# Replacements in a nanobody against a Bacillus Activator of Hsp90 ATPase 1 family protein

The target is an Activator of Hsp90 ATPase 1 family protein from Bacillus.

Target sequence: MIAEIRKLTDGYIVKFERQFPYTAEEVWSVLTENSSFINIDILECQLNSVLEFTWDKDRVRFEIHNEENGTLLLLKEYIHELTDHTPRDVAGWHICLNLFSFVLEGEEKEFSKDEWQQWFEIYKDKIHEVRG

Starting nanobody, numbered sequentially along the chain: EVQLQASGGGLVQPGGSLRLSCAASGITFNFYFMSWYRQAPGKQREVVATIDFFGYANYQDSVEGRFTISRDMAKNTVYLQMNSLKPEDTAVYFCNALNIFHEGDDYWGQGTQVTVSS

Backbone model:
Amino acid sequence: MIAEIRKLTDGYIVKFERQFPYTAEEVWSVLTENSSFINIDILECQLNSVLEFTWDKDRVRFEIHNEENGTLLLLKEYIHELTDHTPRDVAGWHICLNLFSFVLEGEEKEFSKDEWQQWFEIYKDKIHEVRG
Amino acid sequence: EVQLQASGGGLVQPGGSLRLSCAASGITFNFYFMSWYRQAPGKQREVVATIDFFGYANYQDSVEGRFTISRDMAKNTVYLQMNSLKPEDTAVYFCNALNIFHEGDDYWGQGTQVTVSS
């Protein structure tokens, strides 16, 4: 699912949504137990619910919400200032979430540079639209 | 600048073990897929093991159950524990780091020779 990108009063937000037929505990486990996020500046950590951390000059927030038939995972990136690198970061998070889905399903998927390039072009256009 | 330094290779008898190390500078592993590749004489370079962004490992069929990839985030180092080594594991081993957020390109270390012979 493509991210929503909005201008805020003092920055921008990029929001991804993913729905999974798994428990909050299962989603949290994939997100945290072996992940790269352990040795970074954690801003908020609520078990099975919220993980927020710094990302260069910005911040990234994962939220896990229980639903009747599973969970909703939100990834929110709060961006202070749009740069030429912003579409690359957004494409990276898009691919990261796709691979996350395969891990939850117990499946393997290799990184595809062609897929990344396609999403990079899409997000480059969306970022230009938000600037005006 | 990104630099990857692979080490830990050597000569070992069949059935033996080695542990390869790949230390990185100029990057943090937090945001990279890390892989070990190998290249035997006259052959194409092939992926042996990968540890993804979430810390989950994947292996080439021929090494699964014998090799283990792991990482130490505090030391910015990825490892390949190689057990039950066979002559066909003889190759130069390379580490690779893939950034899916920025440049979209990968980085390669210099190789370390592993030789398995009696």

All structures and outcomes here come from computational predictions, and none is measured.

## Candidate 1: F53→L

Carrying F53→L, the binder is predicted to bind better than the starting design, and it becomes the running best. In CDR2, phenylalanine lies against target S36, F37, W93 and C96. Leucine keeps the backbone hydrogen bonds to S36 but rests only on C96, and binder N30 also loses its packing with S36. Lost contacts do not explain a gain, though a smaller hydrophobic side chain may fit more easily.

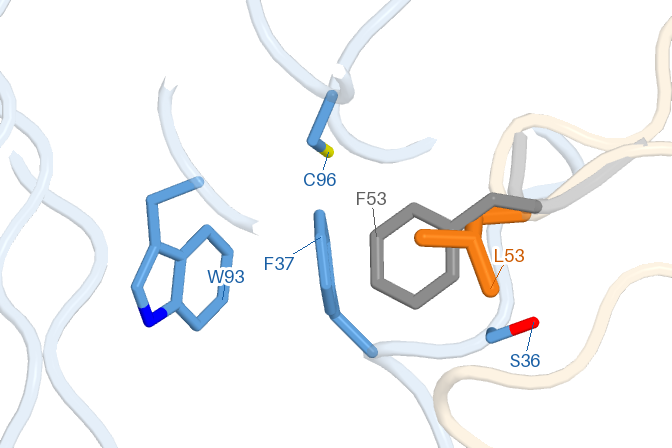
F53→L beside target S36, F37, W93 and C96, with the old side chain gray, the new one orange and target residues blue. Here and below, any dashes link polar atoms that lie close in one sampled model; the description keeps to bonds found in a majority of the models.

## Candidate 2: L98→S/F101→R

Modeled together, these CDR3 replacements appear to impair binding severely. Serine only grazes target F111, where leucine made firm contact. Arginine forms salt bridges with target D56 and D89 but gives up phenylalanine's contacts with G92 and W93. Nearby, binder I100 gains target W55 while losing F111 and a hydrogen bond to W116. The charge pairs seem unable to repay the lost packing, although the two effects cannot be separated.

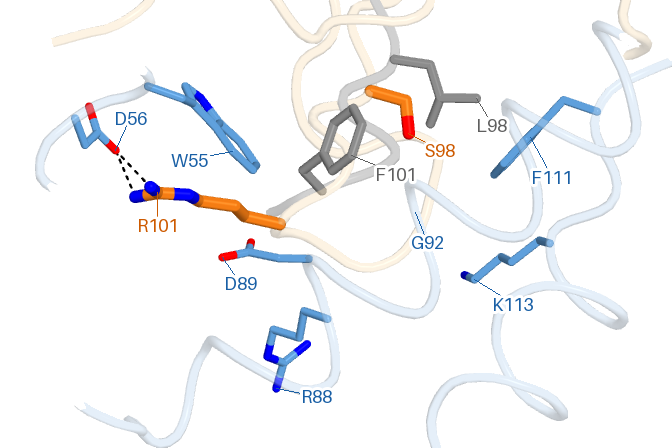
L98→S/F101→R with target W55, D56, D89, G92 and F111.

## Candidate 3: F101→V

F101→V is predicted to lower affinity sharply. Binder F101 reaches target W55, D89, G92 and W93, whereas the valine variant has no reliably predicted placement. Since valine is also hydrophobic, this site probably needs the ring's reach and flat surface.

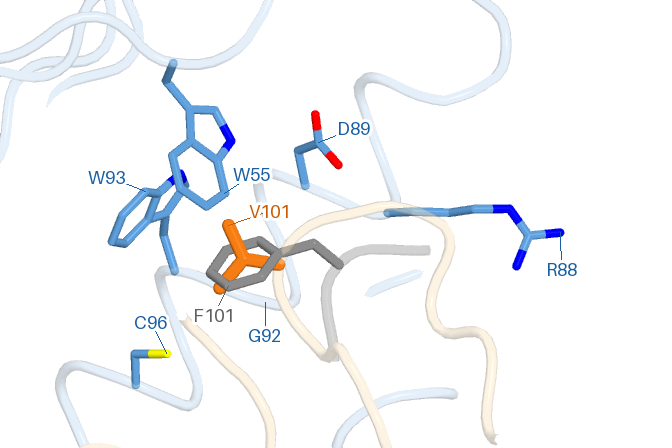
F101→V among target W55, D89, G92 and W93.

## Candidate 4: F54→Y

The expected effect of F54→Y is weaker binding. This CDR2 phenylalanine sits in a nonpolar patch formed by target V30, L31, F37, C96 and F100. Tyrosine shifts toward L99 and V103, leaving L31 and F37, and hydrogen-bonds to the C96 backbone. Binder R71 also loses its hydrogen bond to target S36. Accommodating the hydroxyl may cost more than its new bond returns.

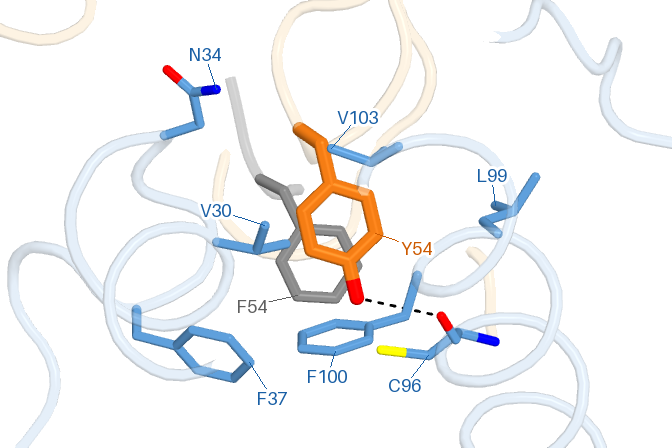
F54→Y with target V30, F37, C96, L99, F100 and V103.

## Candidate 5: F54→G

With F54→G, predicted binding falls far below that of the running best, and no dependable complex emerges. Glycine has no side chain to cover the target's nonpolar patch, and its flexibility may also loosen CDR2.

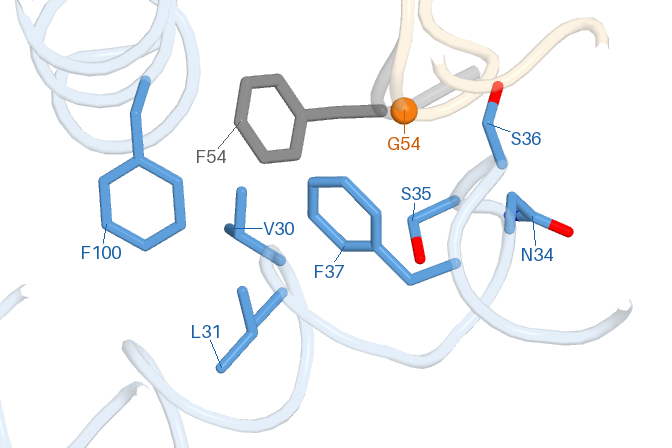
F54→G laid onto the earlier design's pose, near target V30, L31, F37 and F100.

## Candidate 6: L53→W

In the model, L53→W appears to damage binding badly. Tryptophan touches target F37 and W93 as well as C96, but leucine's backbone hydrogen bonds to S36 disappear. Binder F54 loses target F37, and binder R71 its bond to S36. The large ring plausibly displaces the loop, so extra contact at one position comes at its neighbors' expense.

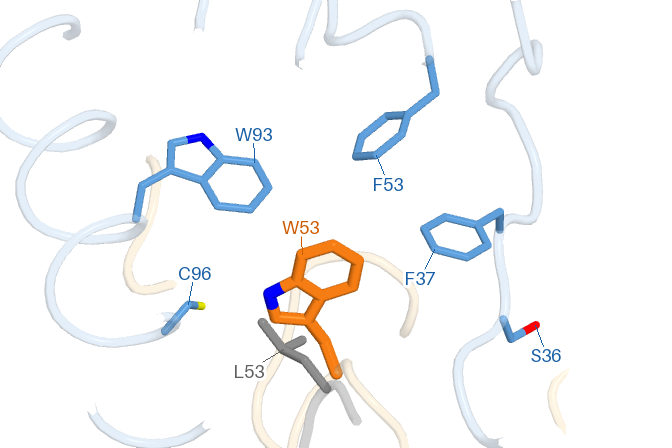
L53→W beside target S36, F37, W93 and C96.

## Candidate 7: F33→Y/L98→E

F33→Y/L98→E is computed to be strongly affinity-lowering. Binder F33, in CDR1, lies against target L99 and F111, and binder L98 also meets F111. The variant's placement is too uncertain to assign new contacts. A hydroxyl and a charge probably suit this oily surface poorly, but either could be responsible.

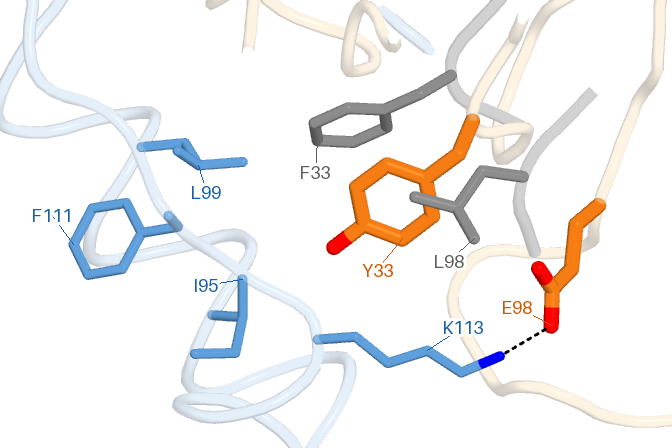
F33→Y/L98→E with target I95, L99, F111 and K113.

## Candidate 8: L53→Y/E103→Q

The predicted effect of L53→Y/E103→Q is much weaker binding, with no trustworthy arrangement of the complex. Binder L53 engages target S36 and C96, while E103 in CDR3 only brushes target R88 and W116. That makes position 53 the likelier cause, though this pair alone cannot establish it.

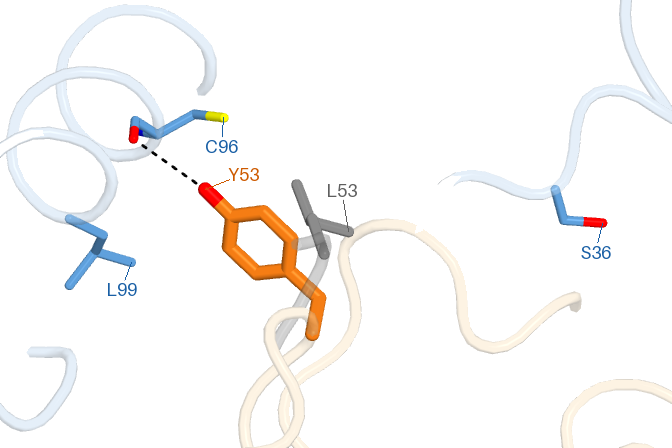
L53→Y near target S36, C96 and L99.

## Candidate 9: L53→Y

Carrying L53→Y alone, the binder is predicted to bind far worse than the running best. Tyrosine contacts target C96 and L99 and keeps a hydrogen bond to S36, but loses the backbone-to-backbone one. As with tryptophan, binder F54 loses target F37 and binder R71 its bond to S36. Tyrosine is thus enough for a large loss, and the series suggests limited room here.

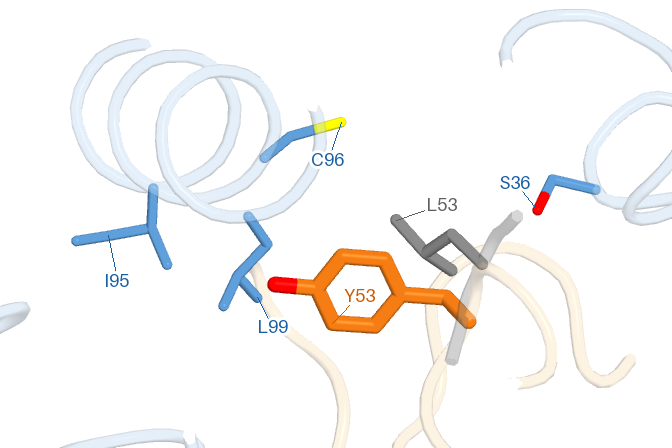
L53→Y with target S36, I95, C96 and L99.

## Candidate 10: N30→W/F101→S

When N30→W/F101→S is modeled, binding appears greatly impaired, and the binder cannot be placed with confidence. Its N30, in CDR1, hydrogen-bonds to the target S36 backbone and touches I40. Tryptophan may crowd that site, while serine removes the ring that valine could not replace at binder position 101. Their separate contributions are unknown.

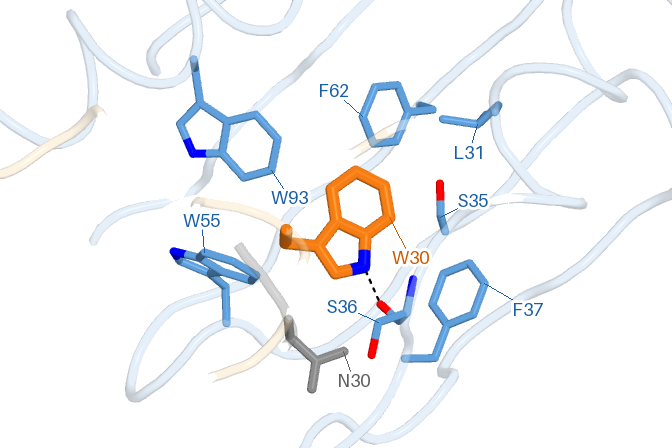
N30→W near target S35, S36, F37 and W55.

## Candidate 11: F54→D

F54→D is predicted to reduce affinity steeply, leaving no reliable view of the new contacts. Aspartate would bring a charge to the patch around target V30, F37 and F100, where shedding its water is probably costly. The running best still carries only F53→L.

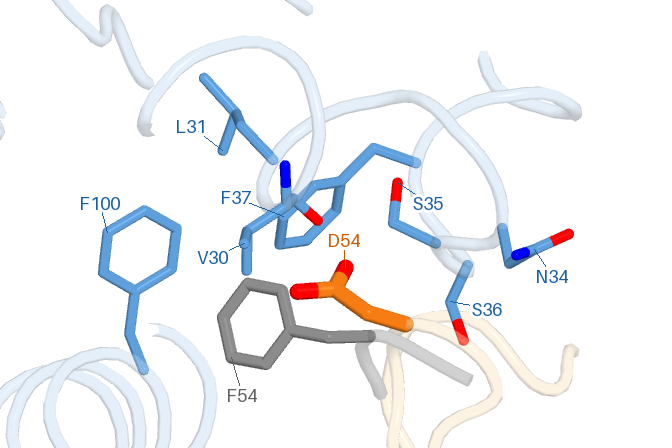
F54→D laid onto the earlier design's pose, beside target V30, L31, F37 and F100.

## Candidate 12: F29→L/N99→Y

The expected effect of F29→L/N99→Y is stronger binding, and both replacements join the running best. In CDR1, F29 only skims target S36, and leucine makes no lasting contact. In CDR3, N99 has no consistent partner, and tyrosine just brushes target W55 and F111.

Larger changes occur elsewhere. Binder N30 and F31 gain hydrogen bonds to target I38 and S36 respectively, and binder D52 meets target L99, although binder R71 loses its bond to S36. The benefit may come indirectly through loop shape, and neither replacement can take sole credit.

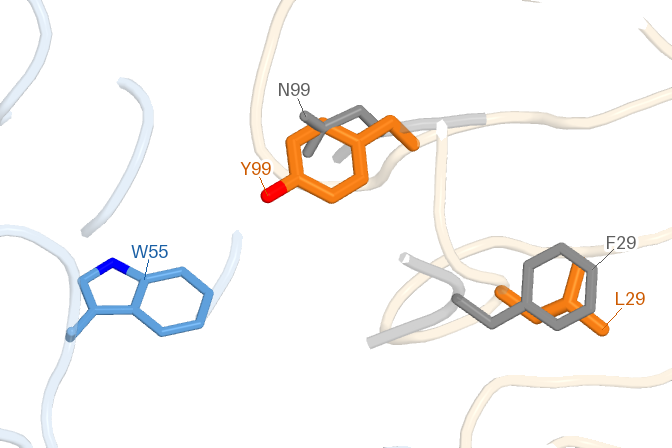
F29→L/N99→Y with target W55.

## Candidate 13: F54→I/N58→H

With F54→I/N58→H in CDR2, predicted binding improves on the running best, and both are carried forward. Isoleucine keeps target L99 and F100 while releasing V30 and C96. Histidine contacts target E110, where asparagine met E108. Binder E64 no longer sits near the like-charged E108, and binder L98 and I100 gain target W116 and I95 respectively.

Binder L53 loses its backbone-to-backbone bond with target S36, so that bond seems dispensable. Unlike tyrosine, glycine or aspartate, isoleucine offers a wholly nonpolar side chain, which may explain why it is tolerated. The gain itself belongs to the pair.

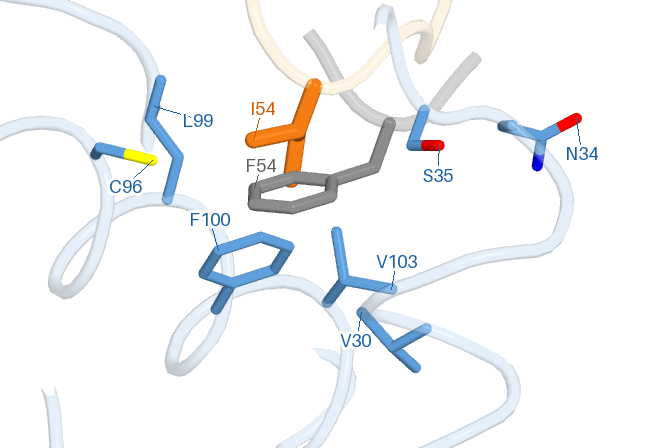
F54→I among target V30, C96, L99 and F100.

## Candidate 14: H58→N/H102→G

As modeled, H58→N/H102→G appears to weaken binding drastically, and the complex becomes uncertain. The pair removes the histidine touching target E110 and the CDR3 histidine that lies against target W55 and D56 and hydrogen-bonds to D89. Either loss, or their combination, could matter.

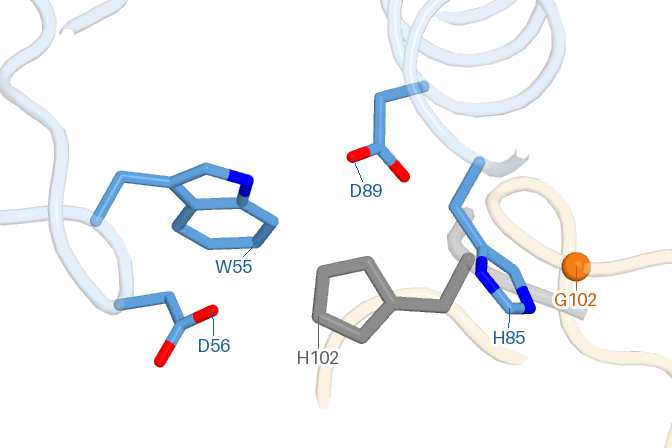
H102→G beside target W55, D56, H85 and D89.

## Candidate 15: Y99→E/H102→G

Y99→E/H102→G is predicted to roughly preserve affinity, and the running best stays unchanged. Glutamate, like tyrosine, makes only glancing contact with target W116. Glycine loses histidine's contacts with target W55 and D56, but its backbone bonds to R88 and D89. Elsewhere, binder F33, V47 and T50 gain contacts while N30 and F31 lose some. The H102 side chain therefore looks replaceable in this setting, which cautions against blaming its removal alone for the previous result.

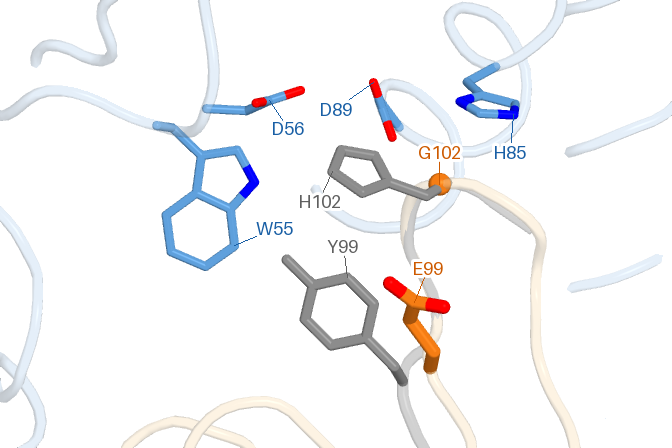
Y99→E/H102→G with target W55, D56, H85 and D89.

## The final design

Candidate 13 is the overall best. It carries F29→L/F53→L/F54→I/N58→H/N99→Y and is predicted to bind far better than the start, with a confidently modeled interface.

Final sequence: EVQLQASGGGLVQPGGSLRLSCAASGITLNFYFMSWYRQAPGKQREVVATIDLIGYAHYQDSVEGRFTISRDMAKNTVYLQMNSLKPEDTAVYFCNALYIFHEGDDYWGQGTQVTVSS

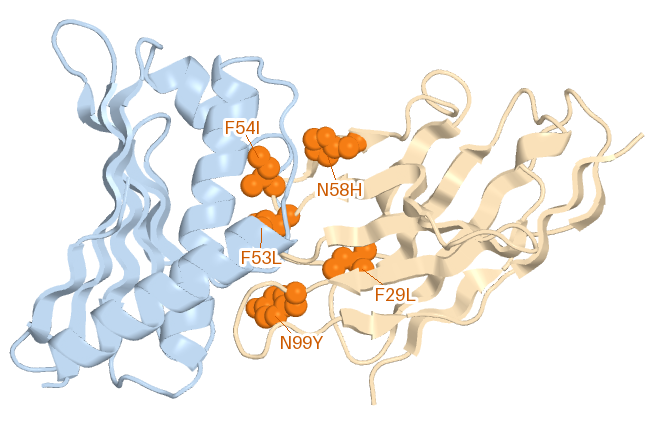
The whole final complex, with the target pale blue, the binder pale orange and side chains that differ from the start as orange spheres.

## What this target wants from a binder

The predictions favor nonpolar side chains sized to their sites. Binder position 101 prefers phenylalanine against target W55, G92 and W93. Position 53 prefers leucine near target C96, and position 54 takes phenylalanine or, alongside H58, isoleucine against target F100.

Binder F33, L98 and I100 cover the surface around target F111, while binder F31 lies against target F37, I40 and W55. Binder N30 and R71 add hydrogen bonds to the target's S36 loop. These roles rest mainly on modeled contacts, since none of these residues is replaced alone. Binder L29 and Y99 are favored as a pair despite little direct contact.

The predictions argue against tyrosine or tryptophan at binder position 53, against glycine, charge or an added hydroxyl at 54, and against giving up the ring at 101. Polar replacements at 98 also fare badly, though only tested in pairs. A new hydrogen bond or salt bridge is unlikely to help if it costs well-fitted hydrophobic packing.